Interviewer: An aspartate sits among serine and threonine loops at this site on the target, a bacterial VWFA domain-containing protein. The binder is a 67-residue helical minibinder.

The target sequence is: MAEKIKRPGGELASRPLHFFWVVDCSGSMYGEKIGAVNHAIQSTIPEMVDAANDNPNAQLMLRTLKFSTGASWVTSNPVNIEDFAWDDLDAGGVTDLGKAFELLAAQLTIPPMTDRALPPVIVLLSDGQPTDDYKKSLDKLLHLPWGKKAVRIAISIGQDADGDVLQEFTGNRELVLQANNPQALVKMIKWASTAASLVSAPASRAKDLDTAADSTDTNAPLVLDMNNIPDHRDINADDVW

The starting design is: MSSSSEREERIRLILELLRAIKRAFHKYWRRSDSGGSSDDDDEILRFLYKILEILNSILDELKAEEQ

Structure prediction before any mutation:
Amino acid sequence: MAEKIKRPGGELASRPLHFFWVVDCSGSMYGEKIGAVNHAIQSTIPEMVDAANDNPNAQLMLRTLKFSTGASWVTSNPVNIEDFAWDDLDAGGVTDLGKAFELLAAQLTIPPMTDRALPPVIVLLSDGQPTDDYKKSLDKLLHLPWGKKAVRIAISIGQDADGDVLQEFTGNRELVLQANNPQALVKMIKWASTAASLVSAPASRAKDLDTAADSTDTNAPLVLDMNNIPDHRDINADDVW
Amino acid sequence: MSSSSEREERIRLILELLRAIKRAFHKYWRRSDSGGSSDDDDEILRFLYKILEILNSILDELKAEEQ
């Protein structure tokens, strides 16, 4: 009688990877900015699907969080990338970034995180200044074990975004990407989505990247490709925000 | 009258005002965050927030006119 054969790397390969789009939908985003965000994220989804299909060792799960007057989950539950569809966001209201951090922090506790999860990826898109007290909720987020381990990327949209706040969120100035036009935004979003590809890499390659981080075992931060970070100053555009 | 052109110009002005008021809000917020917040600073922040609400309401009306 033949034993059932587990797929190679089955338990390691079936680890969930939570990817969060966190989108500023304040009134100043109305028109071209929110339209460019909707277009850019939608245009990267097929590439994320392709990357996930090439890596059966990880389950890429997406959620969208929007913030303006308050914050709310666009997706009520995590959605597998193969089933994920982008619903265009509308802009209005103020910029309650701290409330977005509260909702994120609630998702990075145990539960709902599991010990087997891969480091989550959080991509924050914002064009402006917070209108609420964000520091307490940001501090809570960054002191959660899963918050510390998360890959945190920010995309600064236009000339009025607060680079200092975004740098506090990422913990690394190089992970605050500047997008002063729609073409730059697409490039920044595509680059940010590659963090999911690195985490989803085959177990042997993911281990190689992870061993350089040392200290914490399976939860060590992944090494991003810092040599290929886009620079908005190298991107020609017809319209600048 | 050219209502589409006028609506677009009003939207541009509202967005410019939204950006300016958000910058002012952050400026007073940073002063408050560095300690020594006064009752006057709190009142200014409440006033600026009210202006943001009004501007967003006007923007909402202009968006609704597209339908």

Designer: That aspartate is the target's D127, with S26, S28 and T95 nearby. Every structure and outcome here is a computed prediction, and none has experimental support.

Interviewer: The first variant is L52→F + L59→M + E66→F, on the binder's second helix. L52 rests against the target's V94, L59 against G27 and Y30, and E66 has no lasting contact. Does this compromise binding relative to the starting design?

Designer: Yes, predicted binding suffers badly, and no reliable bound arrangement emerges. The new side chains may fit poorly against these loops, but no single change can be blamed.

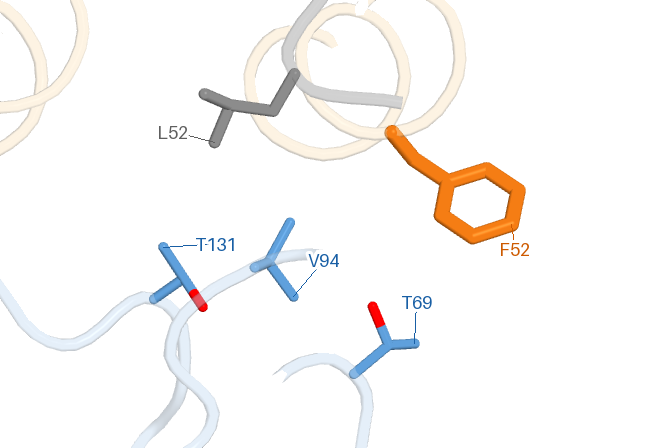
L52→F overlaid on the earlier pose near T69, V94 and T131, with the old side chain gray, the new one orange and target residues blue. The close-ups each come from a single predicted structure, whose polar contacts are dashed; the discussion ignores those that don't recur across predictions.

Interviewer: On the first helix, L18 lies against the target's G27 and S28. Is it correct to say that L18→N outperforms the parent sequence, meaning the best design so far?

Designer: No, predicted performance is on par, so the parent stays. N18 only grazes those residues, while the binder's L52 picks up T131. Leucine's contact here seems to contribute little.

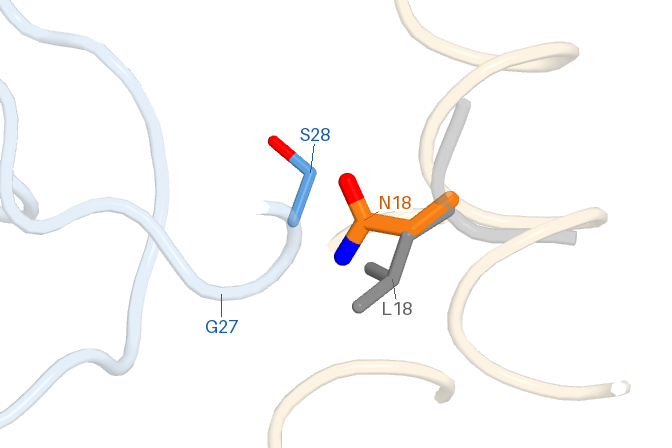
L18→N beside the target's G27 and S28.

Interviewer: Take R19→Q + R23→Q + F25→V. Both arginines form salt bridges with the target's D160, and F25 leans on T131. What is the impact on binding strength?

Designer: Predicted strength drops sharply, with no dependable pose. Glutamine cannot balance the charge of D160, and valine has less reach than phenylalanine. Either loss could be responsible.

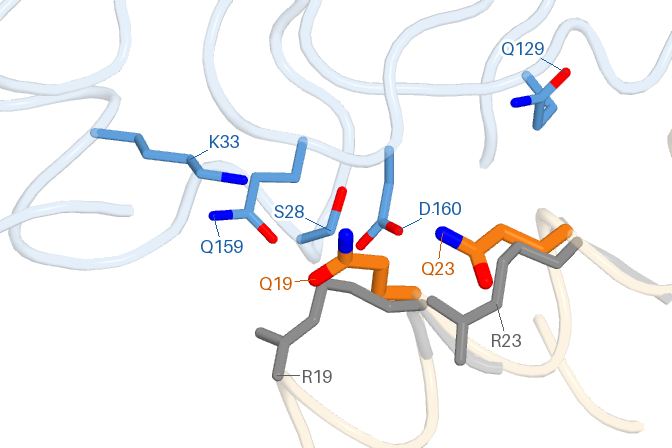
R19→Q + R23→Q overlaid on the earlier pose, with the target's S28, K33, Q129, Q159 and D160.

Interviewer: Quick question: does F25→H alone, at that T131 contact, make the binder bind better?

Designer: Yes, predicted binding goes up, and this becomes the parent sequence. H25 still meets T131, though the binder's L52 loses V94. A smaller, polar ring may suit a threonine neighbor, but no new contact explains the gain.

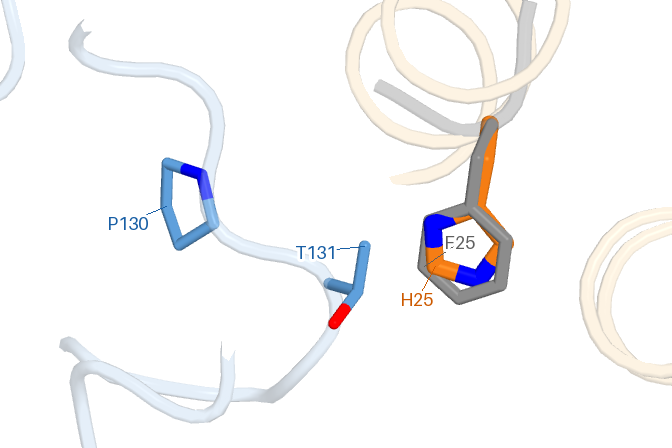
F25→H beside the target's P130 and T131.

Interviewer: The binder's Y49 sits against the target's V94. Does Y49→F make the association less stable?

Designer: Yes, it is predicted to be far less stable. F49 still touches V94, so the contacts leave this unexplained. Only the hydroxyl is gone, which suggests that it matters, perhaps through the polar surroundings.

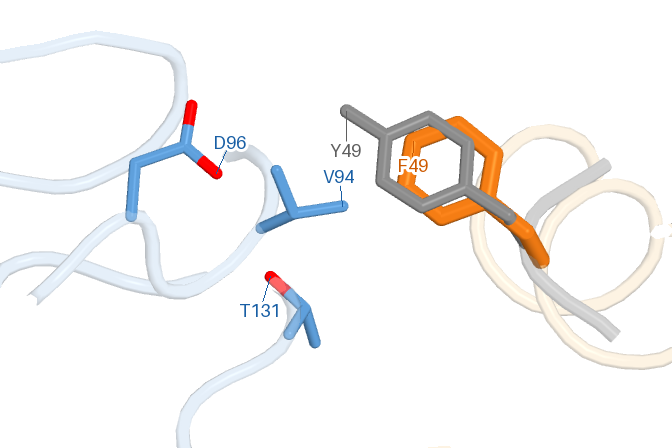
Y49→F with the target's V94, D96 and T131.

Interviewer: The binder's K22 hydrogen-bonds to S26, S28 and T95, forms a salt bridge with D127 and touches T131. Does K22→E compromise binding?

Designer: Yes, severely in the prediction, which finds no convincing complex. Lysine's ammonium group complements a pocket lined with oxygen atoms. Glutamate reverses the charge and would probably be repelled by D127.

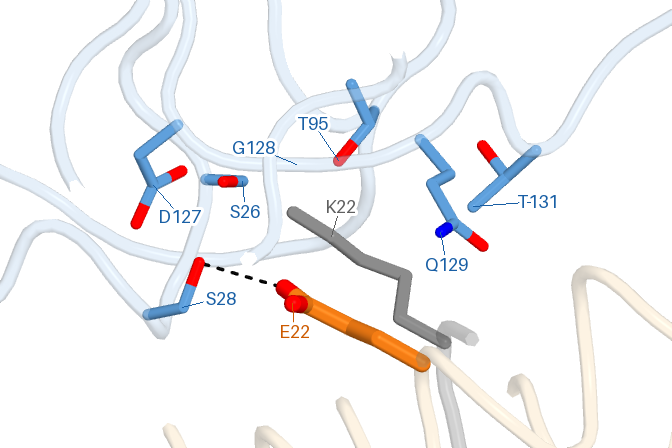
K22→E among the target's S26, S28, T95 and D127.

Interviewer: Consider L15→V + L18→I + D60→E. In the parent, L15 touches the target's S28, L18 touches G27, and D60 has no regular partner. Is it correct to say this variant outperforms it?

Designer: Yes, it comes out ahead in the prediction, and all three changes carry forward. V15 meets Y30, I18 meets S28, and E60 brushes A91 and G92. The binder's R19 gives up its D160 salt bridge, lies against S28 and K33, and hydrogen-bonds to the S28 backbone. Its W29 loses D133, and its L59 loses G27. The beta-branched side chains may seat the helix better, though the credit belongs to the set.

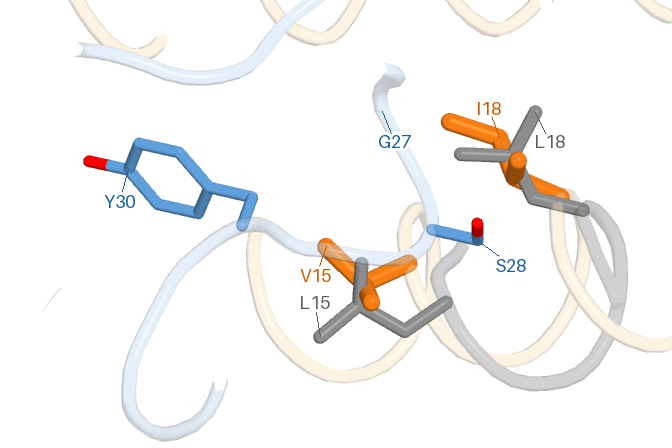
L15→V + L18→I with the target's G27, S28 and Y30.

Interviewer: What is the impact of K22→N + R23→S + H26→N? K22 occupies the D127 pocket, R23 pairs with the target's D160, and H26 touches Q129 and hydrogen-bonds to D162.

Designer: Computed binding strength falls steeply, and the binder has no trustworthy placement. Shorter, neutral side chains probably cannot reach or complement these acidic loops, although their separate effects are unknown.

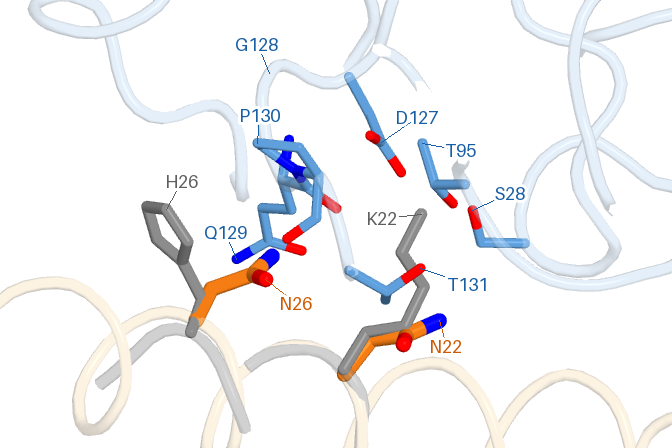
K22→N + H26→N overlaid on the earlier pose, near the target's S28, T95, D127, Q129 and P130.

Interviewer: The binder's N56 nestles against the target's G93 and hydrogen-bonds to its backbone. Does N56→M make it bind better?

Designer: No, it is predicted to bind much worse, without a settled pose. Glycine leaves backbone accessible to a compact polar partner. Methionine is longer and cannot replace asparagine's amide, which likely accounts for the loss.

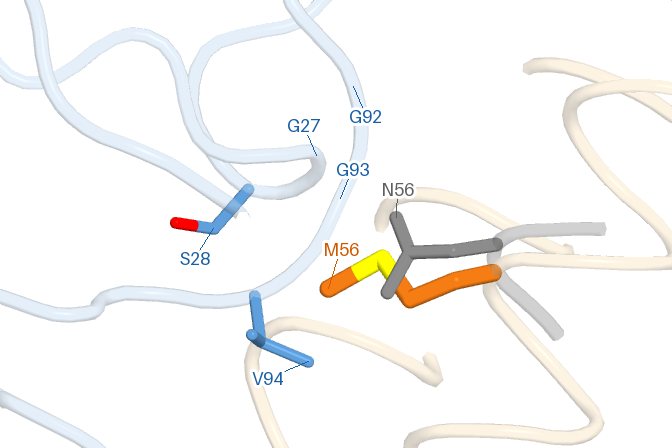
N56→M beside the target's G92, G93 and V94.

Interviewer: The binder's L59 lies against the target's Y30. Does L59→E make the association less stable?

Designer: Yes, modelled stability falls a long way, and no credible pose remains. Leucine offers the tyrosine ring a nonpolar surface. Putting a charge there probably costs hydration with little in return.

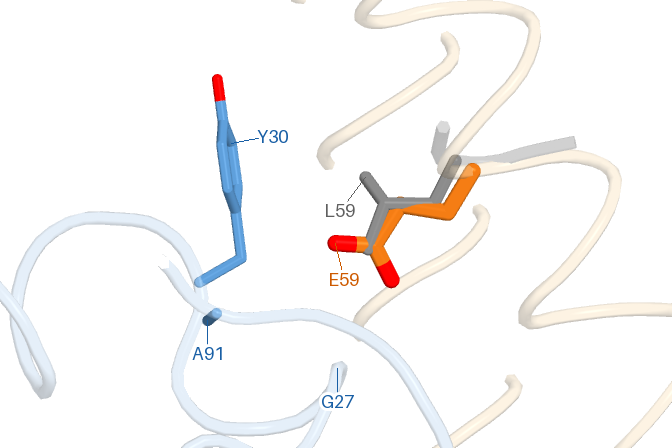
L59→E with the target's G27, Y30 and A91.

Interviewer: R23→E + H25→F + L59→I alters the binder's contacts with D160, T131 and Y30, respectively. Does it compromise binding?

Designer: Yes, the predicted loss is large, and the docking is uncertain. E23 would face D160 with like charge, a plausible cause. But the variant also undoes the helpful histidine and reshapes position 59.

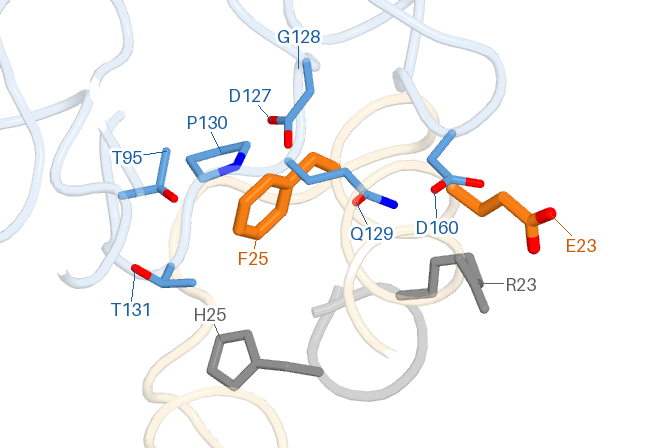
H25→F + R23→E overlaid on the earlier pose, near the target's Q129, P130, T131 and D160.

Interviewer: In N56→H + L59→V + K63→R, the first two positions meet the target's G93 and Y30. K63 touches Y30, pairs with D90 and hydrogen-bonds to the A91 backbone. Is it correct to say this outperforms the parent sequence?

Designer: No, it is predicted to underperform by a wide margin, with no clear binding mode. Histidine may crowd the glycine loop, valine may fall short of Y30, and arginine keeps the charge with a different geometry. This variant cannot distinguish those possibilities.

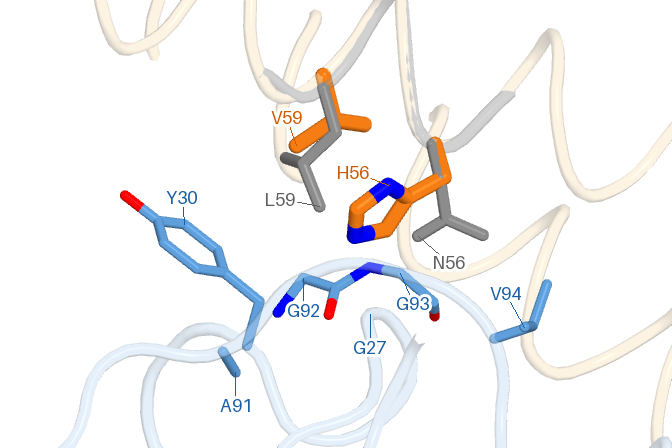
N56→H + L59→V overlaid on the earlier pose, with the target's Y30, G92, G93 and V94.

Interviewer: What impact does R30→K + D33→Q + E53→L have? The binder's R30 forms a salt bridge with the target's D162, its D33 forms one with K135, and its E53 has no persistent contact.

Designer: Predicted strength increases, making this the parent sequence. K30 keeps the D162 bridge, Q33 only skims K135, and L53 skims V94. Elsewhere, the binder's V15 gains S28, L59 regains G27, and K22 loses its packing against S28. Removing acidic residues may help against an acidic site, but the changes are not tested separately.

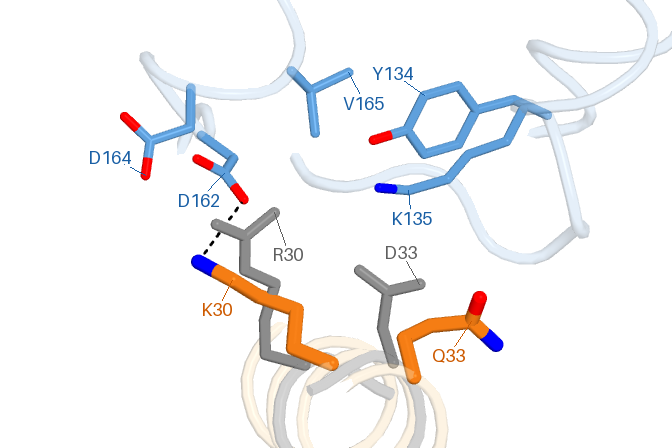
R30→K + D33→Q near the target's Y134, K135, D162 and D164.

Interviewer: Does R10→G + I11→Q + E16→K make the binder bind better? Of these, only I11 consistently touches the target, at Y30.

Designer: No, predicted binding stays about the same, and the parent is kept. Q11 still reaches Y30, while G10 and K16 remain without regular partners. This edge of the interface appears tolerant.

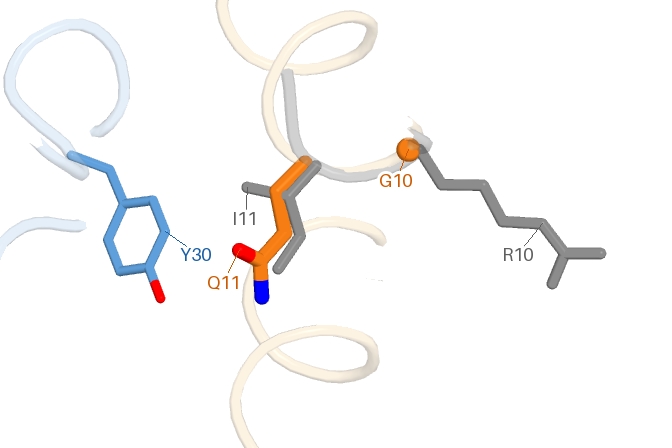
I11→Q + R10→G with the target's Y30.

Interviewer: Does K22→A + N56→D + E66→M make the association less stable? K22 hydrogen-bonds to the target's S26, S28 and T95 and touches T131, N56 bonds to the G93 backbone, and E66 has no fixed partner.

Designer: Yes, the predicted association is much less stable. A22 merely grazes Q129. D56 keeps the G93 bond and adds contact with G92, and M66 brushes Y30. The binder's H26 gains a bond to the P130 backbone and L52 recovers V94, while R19 loses K33. Emptying the lysine pocket is the likeliest cause, though the added charge at 56 could contribute.

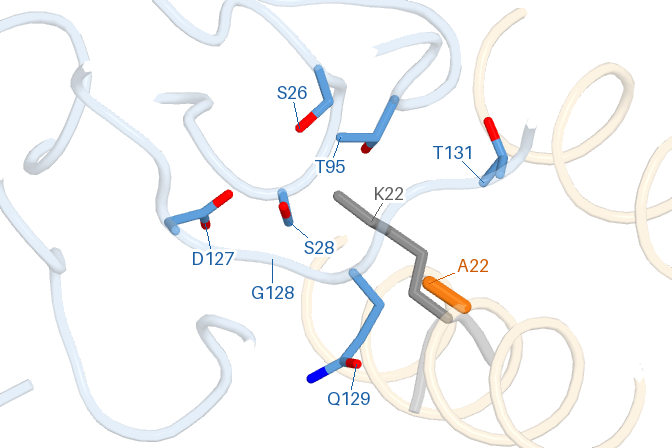
K22→A among the target's S26, S28, T95, D127 and Q129.

Interviewer: Which design is best overall?

Designer: The one carrying L15→V + L18→I + F25→H + R30→K + D33→Q + E53→L + D60→E. It is predicted to bind far better than the start, with a confidently modelled interface.

Its sequence is: MSSSSEREERIRLIVELIRAIKRAHHKYWKRSQSGGSSDDDDEILRFLYKILLILNSILEELKAEEQ

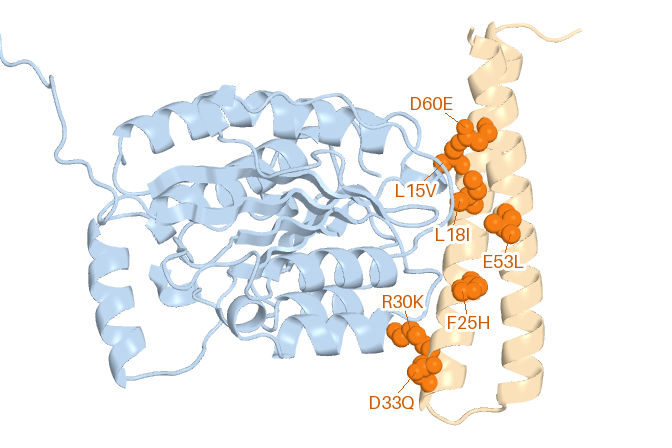
The final complex, with the target pale blue, the binder pale orange and side chains that differ from the start as orange spheres.

Interviewer: What does this target want from a binder?

Designer: The predictions favor lysine at binder position 22, bonding to the target's S26, S28 and T95. On the second helix, they favor tyrosine at 49 against V94, asparagine at 56 for the G93 backbone, and leucine at 59 against G27 and Y30. Histidine is preferred over phenylalanine at 25, beside T131.

With support only from combined changes, they also favor valine at 15 and isoleucine at 18 near S28, arginine at 23 for D160, histidine at 26 and lysine at 30 for D162, and lysine at 63 for D90. Positions 10, 11 and 16 look flexible.

They argue against glutamate at 22 or 59, methionine at 56, losing the hydroxyl at 49, and stripping the positive charges that face the target's acidic loops.